# Designing a minibinder against a GRAM domain-containing protein

The target was a GRAM domain-containing protein from Actinomycetes.

Target sequence: MNNGDHVVLRAMANLWRGAESVGGRLTLTDQHLSFRAHALNLQTAPLDIPVGQIVGTRKYRNMGFVPNGLAVLTRDGVEYRFVVRKRDRWIERLAELTS

Starting binder sequence: PESPLEKARRLFVKLAADDSDEVDNEAFLEIILLAIEALEREAAAGGLSRRLRRLLHAVSIFYRLNYHEGSSNRPTPEVRAAHDRLQRLFRESQ

Predicted complex (target, then binder):
Amino acid sequence: MNNGDHVVLRAMANLWRGAESVGGRLTLTDQHLSFRAHALNLQTAPLDIPVGQIVGTRKYRNMGFVPNGLAVLTRDGVEYRFVVRKRDRWIERLAELTS
Amino acid sequence: PESPLEKARRLFVKLAADDSDEVDNEAFLEIILLAIEALEREAAAGGLSRRLRRLLHAVSIFYRLNYHEGSSNRPTPEVRAAHDRLQRLFRESQ
């Protein structure tokens, strides 16, 4: 959470890092999409994606069949794959902030 | 007839698509019990299929997604016990 940013959505999520699914909290503010792992893992660096770097989203099927995957695509070509509940709500809010 | 694995996968798709704030513990319990049955059958047949391994990971991810310490959702004792048993069997099956 940066600089008193206004929180738009916050929920539990998983983030895929290679073959590992890391549990944590996903927060969307009007400035950033941020992921913070629970537990930790230690040195897992926090993830903060400026909203201006997000070029789109994509639904995907987690593990190939479960309809709760949300991918966030950035200008540098990186795709961040999250697992969230109510993913349409995330898509709508992200579209509002990146249009 | 639909196998335990196929039924578990079908029911899980329905559960994961539900946008309710509360987790349907009875539905999730049924899915876990079917996954245990599928695991026992495949282990007896000599190894776990990719489809079963993917189901088991999806169940674990869904459990962690919904039953965190700060969540208002809580697993029933039956869901917790079934999930713990499933995870033990999965580890033992490699």

All structures and binding outcomes described here were computed; none were measured.

## 1. R9Q/D19S/I61F

In the starting binder, R9 on helix 1 lay against target F65, loop residue D19 grazed target R85 and K86, and I61 on helix 3 met target N14, W16, S21 and V83. R9Q/D19S/I61F yielded a far looser predicted binder and was dropped. F61 added target M63, but binder R54 and A58 lost it, and Q9 only brushed F65. Poorer coverage of these hydrophobic target residues may have contributed.

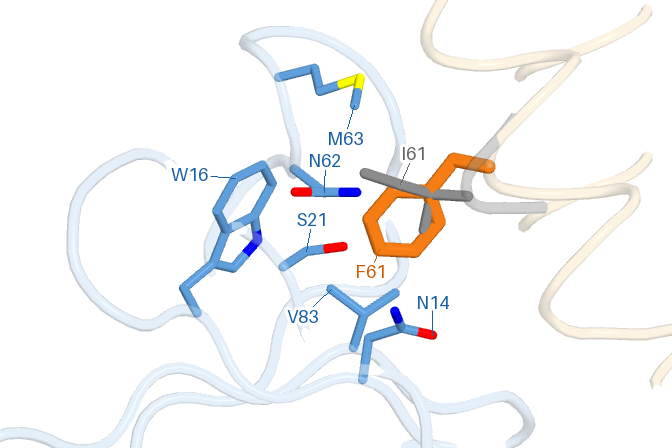
I61F beside target N14, W16, S21, N62, M63 and V83, with the old side chain gray, the new one orange and target residues blue. Here and below, any dashes link polar atoms that lie close in one sampled model; the text goes by what most predictions agree on, which may be fewer bonds.

## 2. R54Q/H68G

Binder R54 on helix 3 rested on target M63, and loop residue H68 on target M12 and H38. For R54Q/H68G, predicted binding was higher, making this the best design so far. Q54 kept its contact, while G68 only skimmed M12. Binder E69 and G70 gained backbone hydrogen bonds to target H38 and R25, respectively. Glycine's flexibility may have let the loop settle, although neither replacement was tried alone.

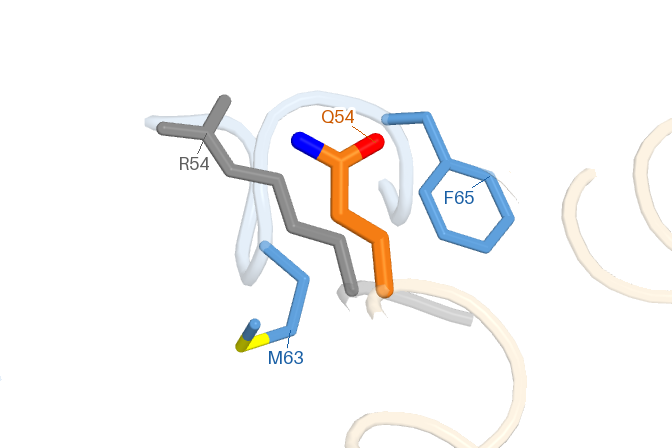
R54Q beside target M63 and F65.

## 3. D19P/E22K

In a binder loop, D19 sat near the like-charged target D88, and E22 grazed target R85. Against the best design so far, D19P/E22K was predicted to be far worse and was discarded. The variant could not be placed reliably on the target. Proline may have distorted the loop, or lysine may have been repelled by target R85 and K86.

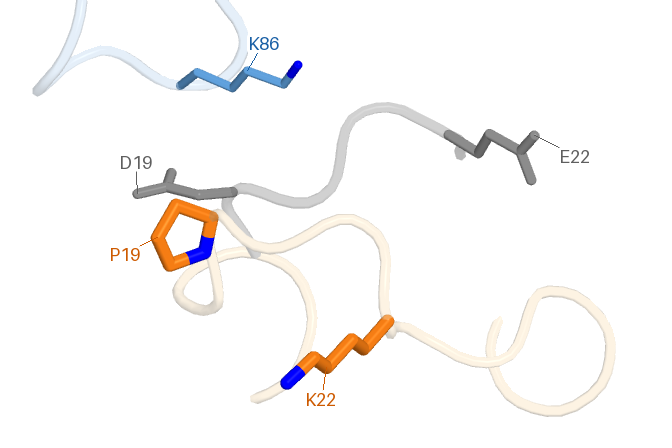
D19P/E22K laid onto the earlier design's pose, with target K86.

## 4. A16F

Binder A16 on helix 1 touched target P67. A16F yielded a binder predicted to roughly match the best design so far, and was not kept. The ring reached target V66, P67 and N68, and binder R64 gained hydrogen bonds to the target backbone. However, binder F12 and A58 lost target F65, so gains and losses plausibly cancelled.

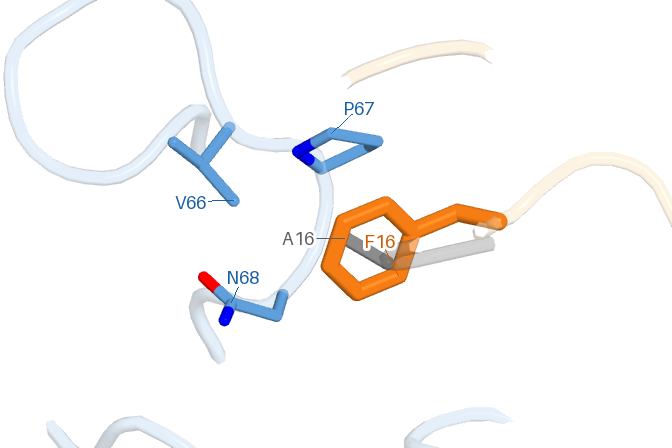
A16F beside target V66, P67 and N68.

## 5. V23I/I61G/L65Y

Binder loop residue V23 grazed target R85. On helix 3, I61 covered target N14, W16, S21 and V83, and L65 covered target A13, V83 and V84. For V23I/I61G/L65Y, predicted binding was far lower, and the variant was dropped. I23 changed little, G61 held no lasting contact, and Y65 lay against target M12 instead. Stripping aliphatic side chains from the target's strands was a likely cause.

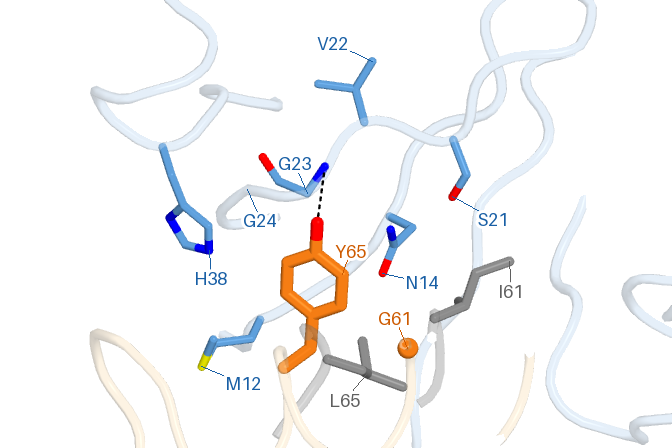
L65Y and I61G with target M12, N14, S21, V22, G23, G24 and H38.

## 6. A16M

Methionine replaced binder A16, the helix 1 contact with target P67. Compared with the best design so far, A16M was computed to be far worse, so alanine stayed. M16 reached target P67 and N68, but binder V13 lost P67, and binder F12 and A58 lost target F65. Disturbed neighbours may have mattered, but size alone was no explanation, since phenylalanine had been tolerated.

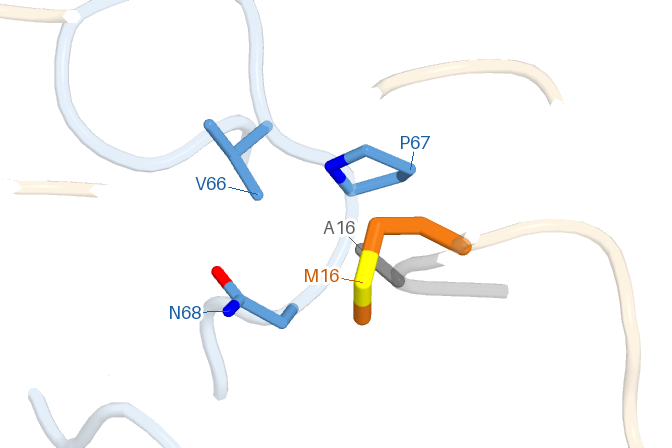
A16M beside target V66, P67 and N68.

## 7. A58E/I61G/R64F

On binder helix 3, A58 touched target M63 and F65, I61 sat on the target's strands, and R64 skimmed target M12, N14 and S21. A58E/I61G/R64F yielded a looser predicted binder and was set aside. E58 hydrogen-bonded to target N62, and F64 covered target M12, G23, G24 and H38, but G61 scarcely reached the target. Losing isoleucine, or placing a charge beside hydrophobic residues, may have outweighed the gains.

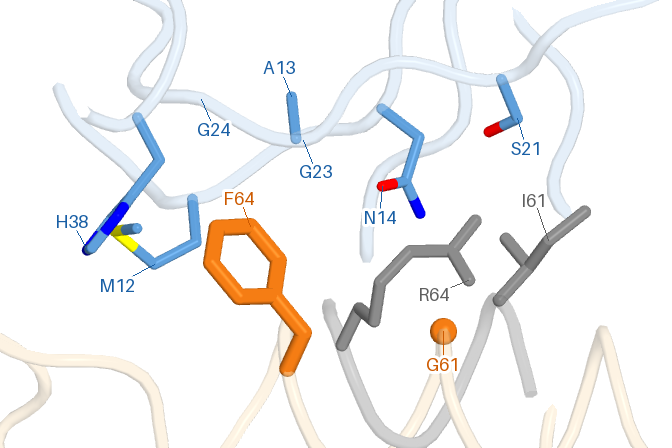
R64F and I61G with target M12, A13, N14, S21, G23, G24 and H38.

## 8. Q54V/E69T

Binder Q54 on helix 3 touched target M63, while loop residue E69 hydrogen-bonded to target H38 and A39. For Q54V/E69T, predicted binding was about steady, and neither replacement was kept. V54 added target F65; T69 lost the A39 bond but retained the one to H38. That bond used the binder's backbone, which probably made it tolerant of a different side chain.

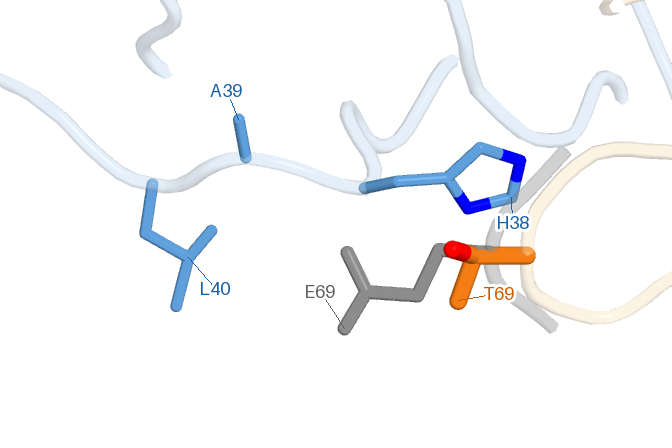
E69T beside target H38, A39 and L40.

## 9. A16L

Leucine replaced binder A16 on helix 1, next to target P67. Relative to the best design so far, A16L was predicted to be far worse and was discarded. No trustworthy bound arrangement emerged, so contacts could not explain the result. Branched leucine perhaps fitted less readily than a flat ring.

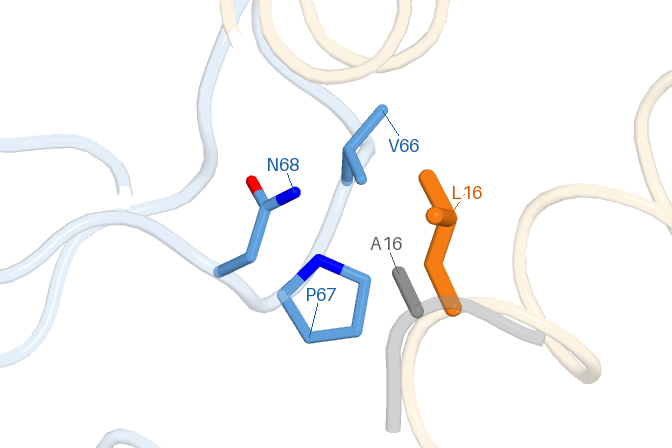
A16L laid onto the earlier design's pose, with target V66, P67 and N68.

## 10. L65M

Binder L65 on helix 3 lay against target A13, V83 and V84. L65M yielded a binder of roughly equivalent predicted strength, and leucine stayed. M65 kept both valines and traded A13 for target R85, suggesting that another long, nonpolar side chain could serve here.

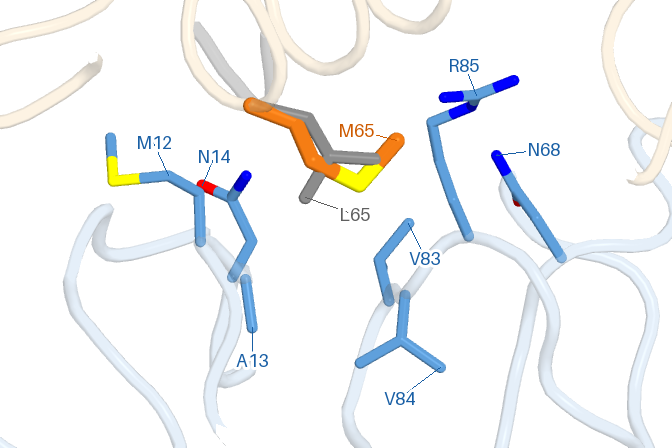
L65M with target M12, A13, N14, N68, V83, V84 and R85.

## 11. A17M/L65V

Binder A17 on helix 1 grazed target P67, while L65 on helix 3 covered target A13, V83 and V84. For A17M/L65V, modelled binding was far lower, and the pair was dropped. The binder shifted, with M17 meeting target P67 and N68, and V65 only brushing target N14 and S21. Valine may have been too short, or methionine may have levered the binder away.

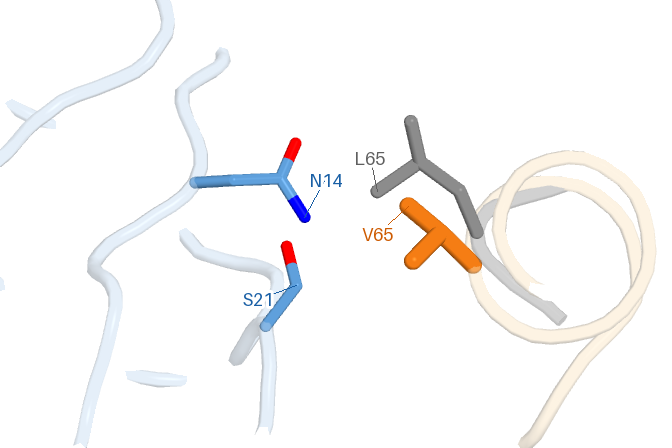
L65V with target N14 and S21, the old binder laid onto the new pose.

## 12. N73Q

Binder loop residue N73 had no lasting contact with the target. Against the best design so far, N73Q was predicted to be better and was carried forward. Q73 made no lasting contact either, so any effect was presumably indirect. Binder D18 and N66 gained hydrogen bonds to target R85 as binder D21 lost its own, and binder D19 no longer sat near target D88. How glutamine could cause this was unclear.

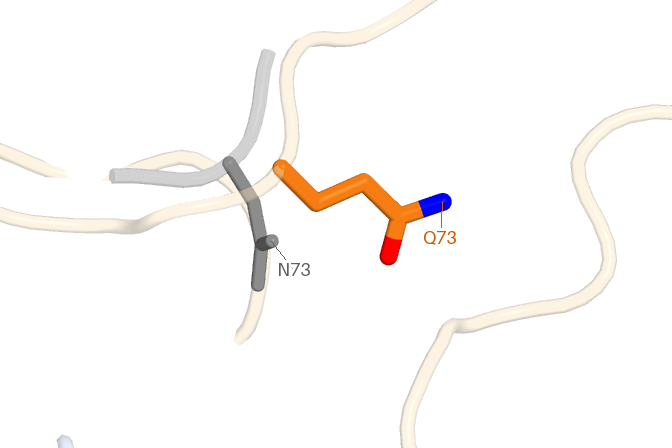
N73Q, with no target residue close enough to be drawn.

## 13. D19W/L65M/S71Y

Binder loop residues D19 and S71 grazed target K86 and M12, respectively, while L65 on helix 3 touched target M12, A13 and V83 through R85. D19W/L65M/S71Y yielded a far looser predicted binder and was not kept. W19 met R85 and Y71 met M12, but M65 retained only V83, and binder D18 lost its bond to R85. Since L65M alone had been tolerated earlier, the bulky loop aromatics were the likelier cause.

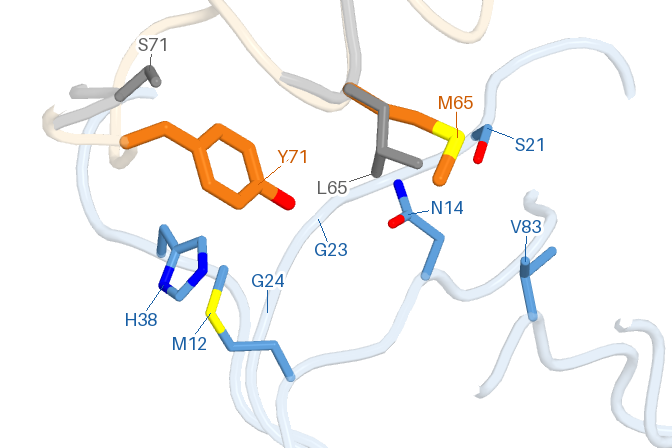
L65M and S71Y with target M12, N14, S21, G23, G24, H38 and V83, the old binder laid onto the new pose.

## 14. E22A/E69K

In the binder's loops, E22 skimmed target R85, and E69 touched and hydrogen-bonded to target H38 and A39. For E22A/E69K, predicted binding was essentially unchanged, and the variant was set aside. A22 still skimmed R85, and K69 lost A39 but kept the backbone bond to H38. Neither negative charge appeared essential.

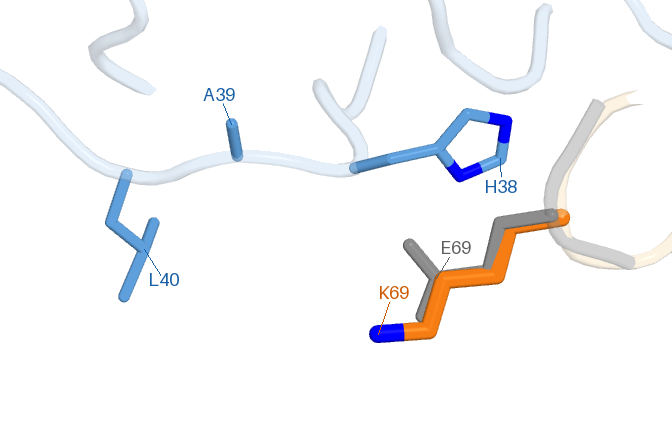
E69K beside target H38, A39 and L40.

## 15. F12L/R64W/E69P

Binder F12 on helix 1 touched target F65 and V66, R64 on helix 3 hydrogen-bonded to the backbone of target S21, and loop residue E69 held target H38 and A39. F12L/R64W/E69P was predicted to be better than the best design so far and replaced it. L12 kept both contacts, and P69 leaned on H38 without hydrogen bonding. W64 covered target M12, G23, G24 and H38 and hydrogen-bonded to the backbone of target A13 and G24. Glycines leave a strand's backbone accessible, which plausibly suited a flat indole, although tryptophan's share of the gain was not isolated.

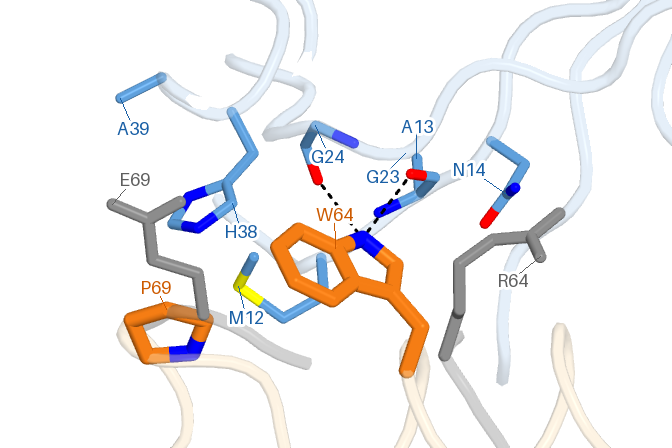
R64W and E69P with target M12, A13, N14, G23, G24, H38 and A39.

## 16. R9A/V13L/S71R

On binder helix 1, R9 touched target F65, and V13 touched target F65 and P67; loop residue S71 grazed target M12. R9A/V13L/S71R yielded a looser predicted binder and was dropped. A9 kept F65, but L13 made only glancing contacts. R71 reached M12 and also the positively charged target R85. Charge repulsion and a poorer helix 1 fit were both plausible causes.

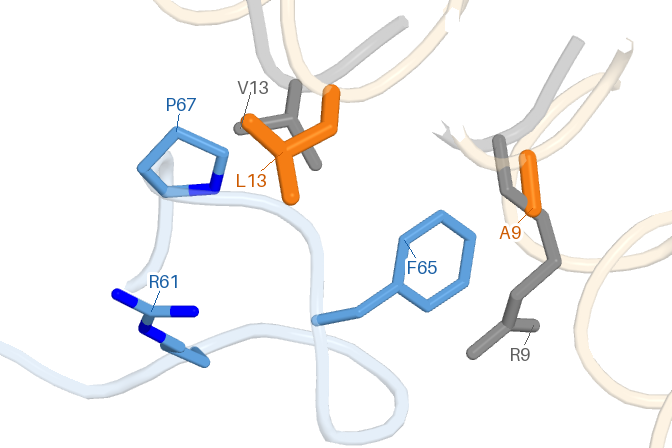
V13L and R9A with target R61, F65 and P67.

## 17. R51E/W64F/N66T

On binder helix 3, R51 had no lasting target contact, W64 lay over target G23 and G24, and N66 hydrogen-bonded to target R85. For R51E/W64F/N66T, computed binding held about level, and the variant was not adopted. E51 stayed clear, T66 only brushed R85, and F64 kept target M12 and the glycines but lost H38 and the hydrogen bonds. An aromatic face may have sufficed, or new binder loop contacts with target R85 and K86 may have compensated.

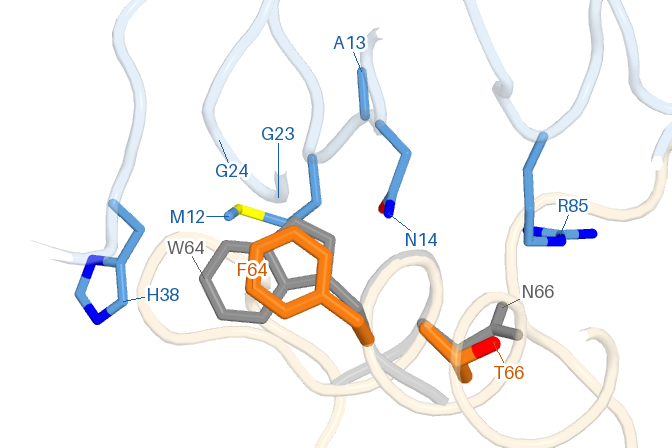
W64F and N66T with target M12, A13, N14, G23, G24, H38 and R85.

## 18. D18S

Binder loop residue D18 made a backbone hydrogen bond to target R85. Against the best design so far, D18S was predicted to be about equivalent, and aspartate stayed. S18 made the same bond, suggesting that the backbone's position mattered more than the side chain's charge.

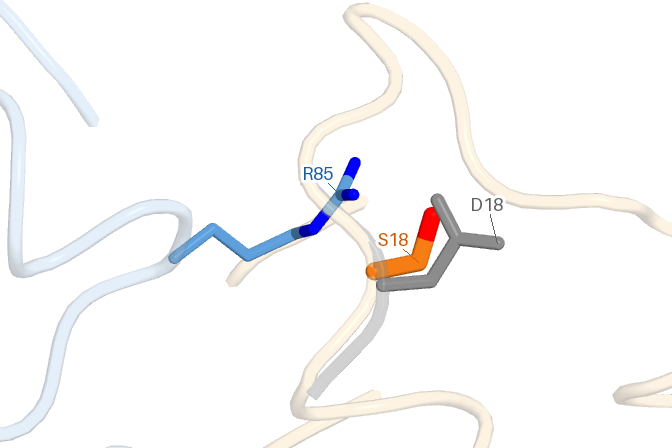
D18S beside target R85.

## The best design overall

The best design carried F12L/R54Q/R64W/H68G/E69P/N73Q. It had a confidently modelled interface and was predicted to bind far better than the starting design.

Final binder sequence: PESPLEKARRLLVKLAADDSDEVDNEAFLEIILLAIEALEREAAAGGLSRRLRQLLHAVSIFYWLNYGPGSSQRPTPEVRAAHDRLQRLFRESQ

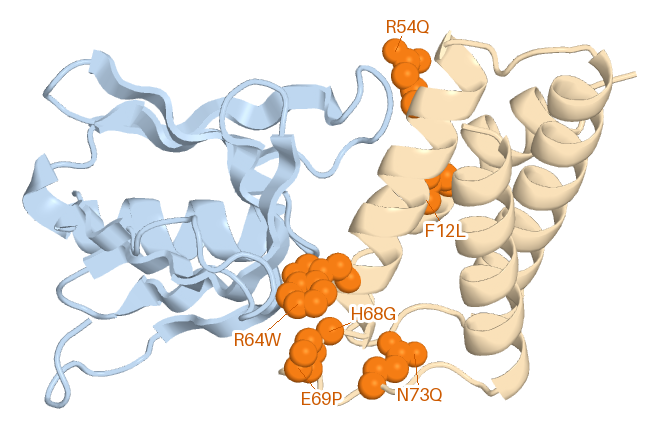
The whole final complex, with the target pale blue, the binder pale orange and side chains that differ from the start as orange spheres.

## What this target wanted from a binder

The predictions favored a nonpolar helix 3 face against the target's strands: isoleucine at binder position 61, leucine or methionine at 65, and an aromatic ring at 64 over target G23 and G24. Around target M63, F65, V66 and P67, they favored keeping leucine or phenylalanine at binder position 12, valine at 13, and alanine at 16 and 58.

The favored polar contacts ran from binder N66 and the backbone of D18 and S20 to target R85, with a salt bridge from binder D21 to target K86. Binder Q54, G68 and P69 arrived in favorable combinations, whereas Q73 helped alone without an evident contact.

The predictions argued against methionine or leucine at binder position 16. Less certainly, because these came with other replacements, they also disfavored glycine or phenylalanine at 61, valine or tyrosine at 65, replacing D19, and adding positive charge near target R85.